Scientist: Which surface does this antibody Fv cover on the DUF982 domain-containing protein from the Rhizobium/Agrobacterium group?

The target is: MTKGTEKEYRIISQAVQAWYRFYGDDWDDEASSFLCSAAIKLYNGGCRSTEDLATTLIGTYVGLAATRVYARSSVTLH

The starting design is: VH: QVQLVQSGAEVKKPGSSVKVSCKASGGIDDFLSIHWVRQAPGQGLEWIGRIILILDTANYNQKFKGRATITADKSTSTAYMELSSLRSEDTAVYYCARKHLLNDYGAYYWGQGTLVTVSS VL: QIQLTQSPSSLSASVGDRVTITCSASSSVYSIYWYQQKPGKAPKAWIYYTSNLESGVPSRFSGSGSGTDYTLTISSLQPEDFATYYCQQSSSSVLTFGGGTKVEIK

Colleague: It covers helices and an adjoining loop, with hydrophobic side chains beside an acidic patch. All structures and binding effects here are computed predictions, not laboratory measurements. Numbering is sequential along each chain, and binder residues are marked heavy or light.

Scientist: What does the first step, heavy Y105S, do?

Colleague: Heavy Tyr105, in CDR-H3, rests against target His78. Predicted binding is about the same, so the start remains the incumbent. Serine has no lasting contact, suggesting the ring is dispensable.

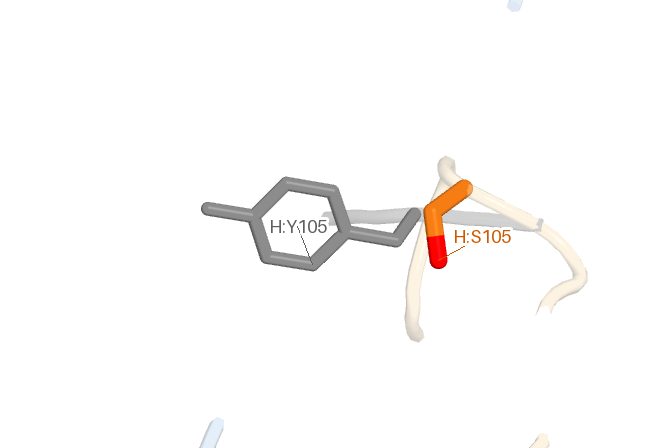
Heavy Y105S, old binder overlaid on the new pose, with the old side chain gray, the new orange, and no target residue (otherwise blue) close enough to draw. In every panel, a dashed line is a polar contact in that particular model; the text counts only contacts that most of the models share.

Scientist: And heavy D30S with heavy I52D?

Colleague: Heavy Asp30 in CDR-H1 has no stable partner, while heavy Ile52 in CDR-H2 touches target Trp27. The pair is predicted to bind more tightly and is kept. Heavy Ser30 grazes target Tyr9, and heavy Asp52 hydrogen-bonds to target Trp27. The pose shifts, adding a hydrogen bond from light Ser90 to target Glu30. These bonds may contribute, but neither edit can be credited alone.

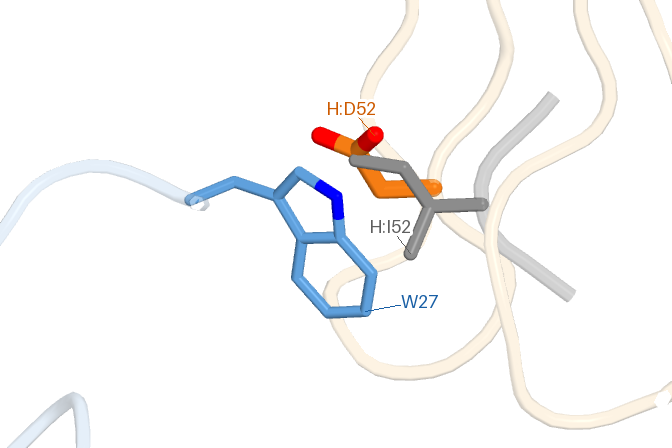
Heavy I52D with target Trp27.

Scientist: What about heavy F31S?

Colleague: Heavy Phe31 touches target Tyr9, Ile12 and Cys36 in the starting design, but nothing consistently in the incumbent. The edit is expected to help and carries forward. Serine finds no partner either, though the pose moves. Perhaps an unengaged hydrophobic ring is a burden in this setting.

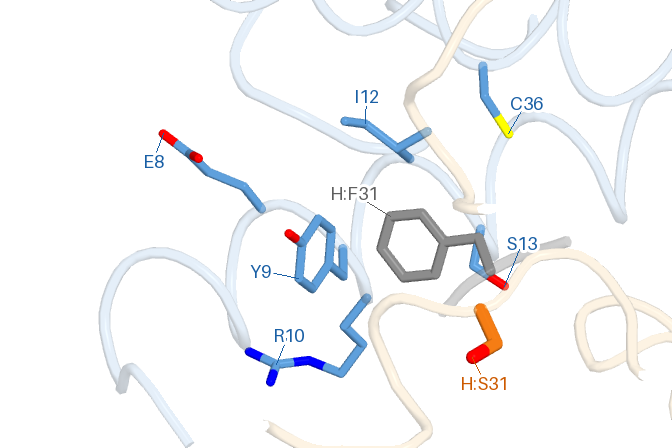
Heavy F31S with target residues including Tyr9, Ile12 and Cys36.

Scientist: How does heavy I54F fare?

Colleague: Heavy Ile54 lies against target Ser13, Val16, Gln17 and Trp27, with a backbone hydrogen bond to that glutamine. The variant is predicted to bind more weakly, so isoleucine stays. Phenylalanine keeps the bond but trades target Trp27 for Cys36 in a shifted pose, possibly because the ring is too large to sit the same way.

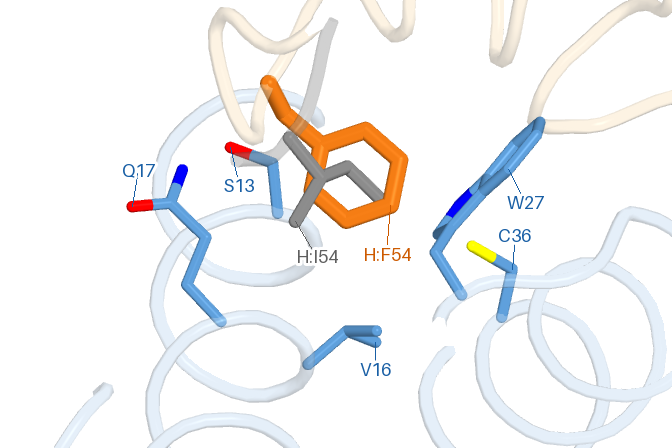
Heavy I54F with target Ser13, Val16, Gln17, Trp27 and Cys36.

Scientist: And heavy L101F together with heavy D104P?

Colleague: In CDR-H3, heavy Leu101 meets target Cys36, and heavy Asp104 meets target Ser37. The pair is expected to reduce affinity sharply and is dropped. Phenylalanine reaches target Tyr9, Ile12, Cys36 and Ile40, and proline touches target Ser33, but light Ser90 loses its bond to target Glu30. Either added bulk or a stiffer loop could be responsible.

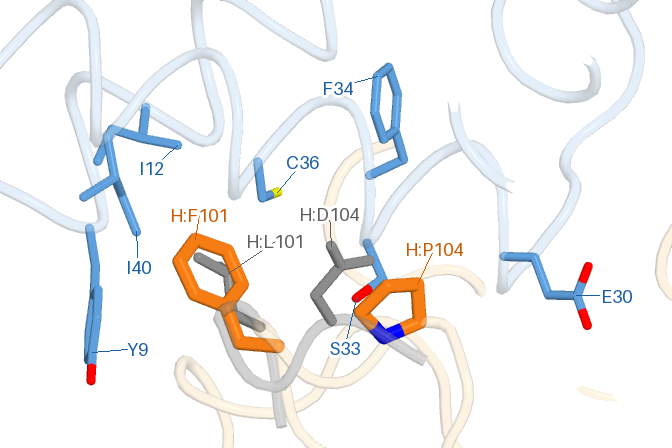
Heavy L101F and D104P with target residues including Tyr9, Ser33 and Cys36.

Scientist: What happens with light S31G?

Colleague: Light Ser31, in CDR-L1, has no regular target contact. Predicted affinity hardly moves, and the incumbent stands. Glycine makes none either, so there is probably little to lose.

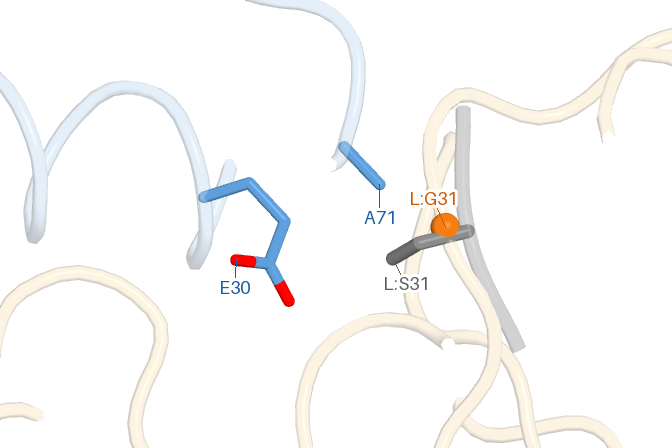
Light S31G with target Glu30 and Ala71.

Scientist: And light S92V?

Colleague: Light Ser92, in CDR-L3, only brushes target Asp28. The edit is expected neither to help nor to hurt, and is not kept. Valine's contact is just as faint, which suggests a peripheral position.

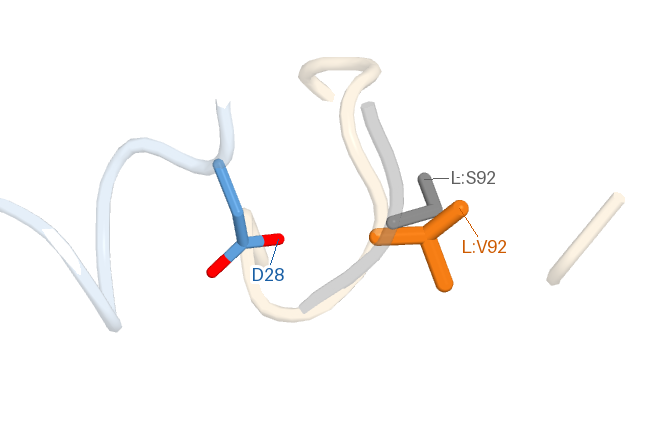
Light S92V with target Asp28.

Scientist: What about the step combining heavy D29F, H100D and Y105S?

Colleague: Heavy Asp29 sits near the similarly charged target Glu6, heavy His100 touches target Tyr9, and heavy Tyr105 now touches target Phe34. The combination is expected to enhance affinity and becomes the incumbent. None of the new residues holds a contact, but the pose changes, bringing heavy Ile28 onto target Tyr9 and heavy Leu101 onto target Trp27. Relief of charge repulsion is plausible, although the edits' contributions cannot be separated.

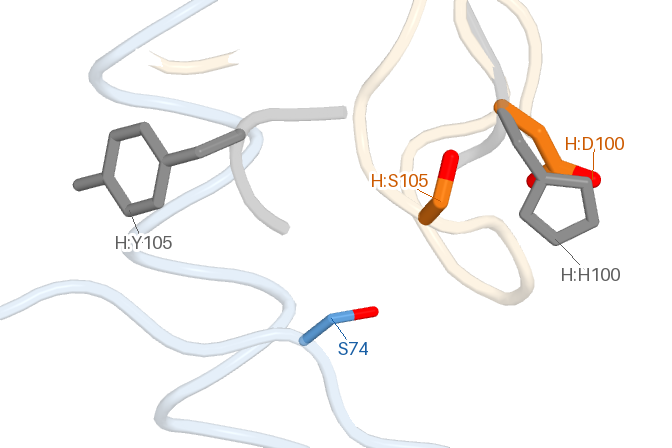
Heavy Y105S and H100D with target Ser74, old binder overlaid on the new pose.

Scientist: What does heavy L55I do?

Colleague: Heavy Leu55, in CDR-H2, leans on target Gln17, Tyr20 and Trp27. This edit is expected to hurt, so leucine remains. Isoleucine touches the same residues, but the pose shifts, parting heavy Leu102 from target Ile12 and breaking light Tyr49's hydrogen bond to target Ser33. Branching nearer the backbone may alter how the loop sits.

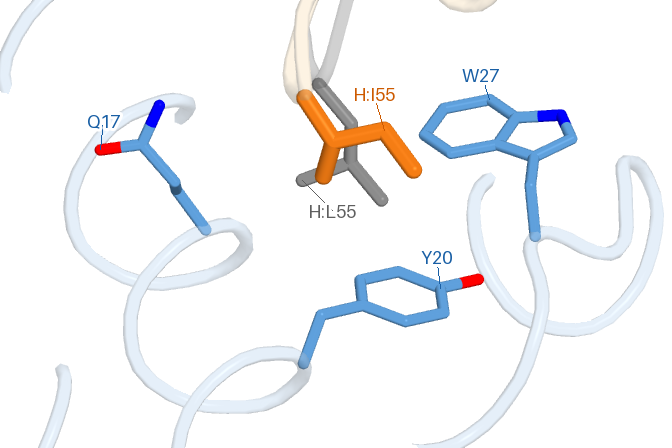
Heavy L55I with target Gln17, Tyr20 and Trp27.

Scientist: And heavy L102G?

Colleague: Heavy Leu102 covers target Tyr9, Ile12 and Cys36. The variant is predicted to bind more weakly and is set aside. Glycine only skims target Cys36 and Ile40, while heavy Leu101 leaves target Trp27 for Tyr9 and Cys36. One leucine apparently cannot cover both patches.

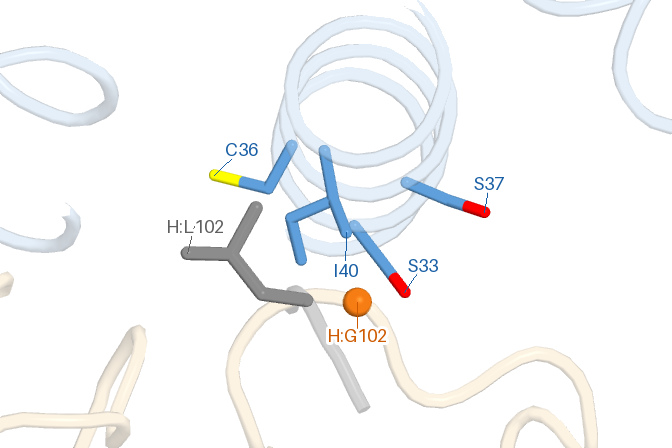
Heavy L102G with target Ser33, Cys36, Ser37 and Ile40, old binder overlaid on the new pose.

Scientist: How about heavy S31F?

Colleague: Heavy Ser31 still lacks a steady partner. Restoring phenylalanine is expected to enhance affinity, and it is kept. The ring now lies against target Tyr9, Ile12, Ser13 and Cys36. Since the opposite edit is favored earlier, the intervening change of pose probably lets it reach this largely hydrophobic patch.

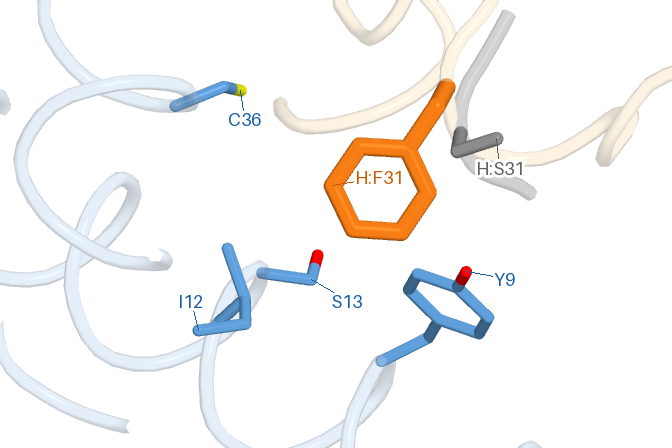
Heavy S31F with target Tyr9, Ile12, Ser13 and Cys36.

Scientist: And heavy D52I?

Colleague: Heavy Asp52 rests on target Trp27, now without the hydrogen bond. The reversal is predicted to bind more weakly, so aspartate stays. Isoleucine touches the same tryptophan, and heavy Arg50 even gains a salt bridge to target Asp29. The contacts do not explain this result.

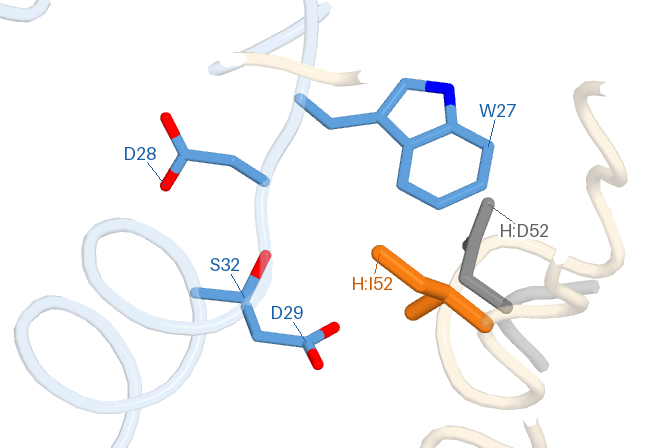
Heavy D52I with target Trp27, Asp28, Asp29 and Ser32.

Scientist: What about heavy D52P?

Colleague: This replaces the same aspartate against target Trp27. Expected affinity is about level, and the incumbent holds. Proline keeps that contact, suggesting the position does not require a charge.

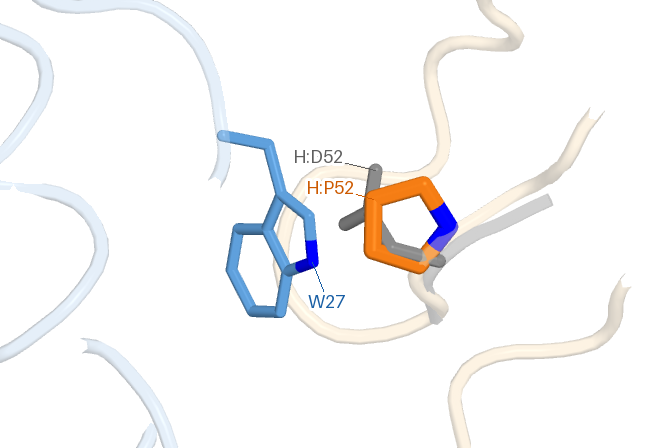
Heavy D52P with target Trp27.

Scientist: How does heavy L101S fare?

Colleague: Heavy Leu101 contacts target Trp27, Ser32 and Ser33, with a backbone hydrogen bond to the last. The variant is predicted to bind far more weakly and is discarded. Serine merely grazes those residues and target Cys36, probably leaving a gap where leucine buries surface.

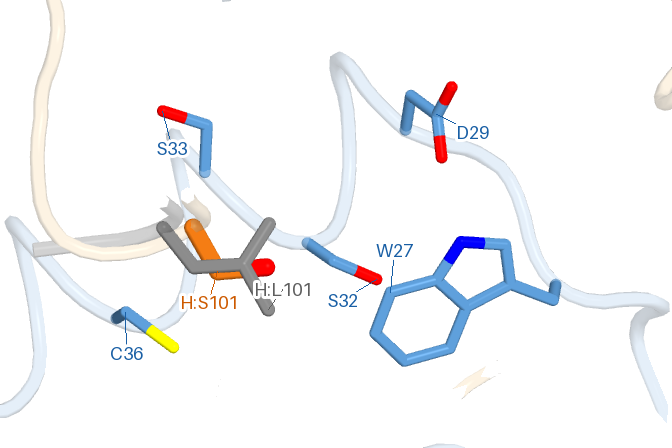
Heavy L101S with target Trp27, Asp29, Ser32, Ser33 and Cys36.

Scientist: And light Y49D?

Colleague: Light Tyr49, in CDR-L2, lies against target Glu30 and Arg72. Predicted binding is essentially unchanged, so tyrosine stays. Aspartate keeps neither contact, implying they contribute little.

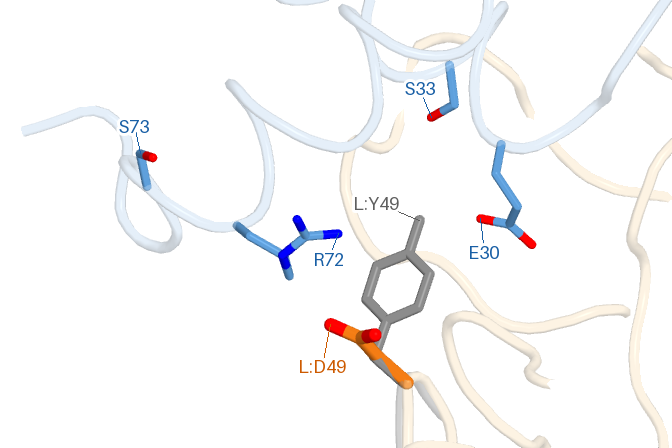
Light Y49D with target Glu30, Ser33, Arg72 and Ser73.

Scientist: Which design ranks highest overall?

Colleague: The one carrying heavy D29F, D30S, I52D, H100D and Y105S. It is predicted to bind far more tightly than the start, with a confidently modelled interface.

Its sequence is: VH: QVQLVQSGAEVKKPGSSVKVSCKASGGIFSFLSIHWVRQAPGQGLEWIGRIDLILDTANYNQKFKGRATITADKSTSTAYMELSSLRSEDTAVYYCARKDLLNDSGAYYWGQGTLVTVSS VL: QIQLTQSPSSLSASVGDRVTITCSASSSVYSIYWYQQKPGKAPKAWIYYTSNLESGVPSRFSGSGSGTDYTLTISSLQPEDFATYYCQQSSSSVLTFGGGTKVEIK

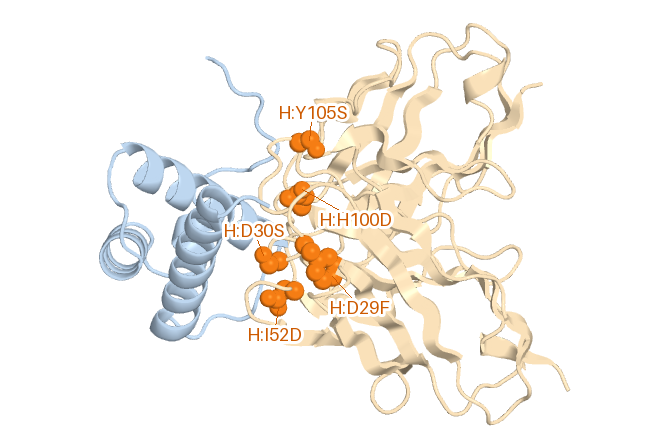
The whole final complex, target pale blue and binder pale orange, with side chains that differ from the start as orange spheres.

Scientist: So what does this target want from a binder?

Colleague: The predictions favor hydrophobic cover in two places. Around target Trp27, they prefer aliphatic heavy Ile54, Leu55 and especially Leu101, with aspartate or proline over isoleucine at heavy position 52. Around target Tyr9 and Cys36, they prefer heavy Leu102 and, when the pose lets it engage, heavy Phe31.

The acidic patch is modelled with hydrogen-bond donors: heavy Ser33, His35 and Tyr108 for target Asp29, and light Ser31, Tyr33 and Ser90 for target Glu30. Most of these are never varied, so their importance is inferred.

The predictions argue against shrinking either CDR-H3 leucine, putting phenylalanine at heavy position 54 or isoleucine at 55, and, less certainly, leaving a negative charge near target Glu6.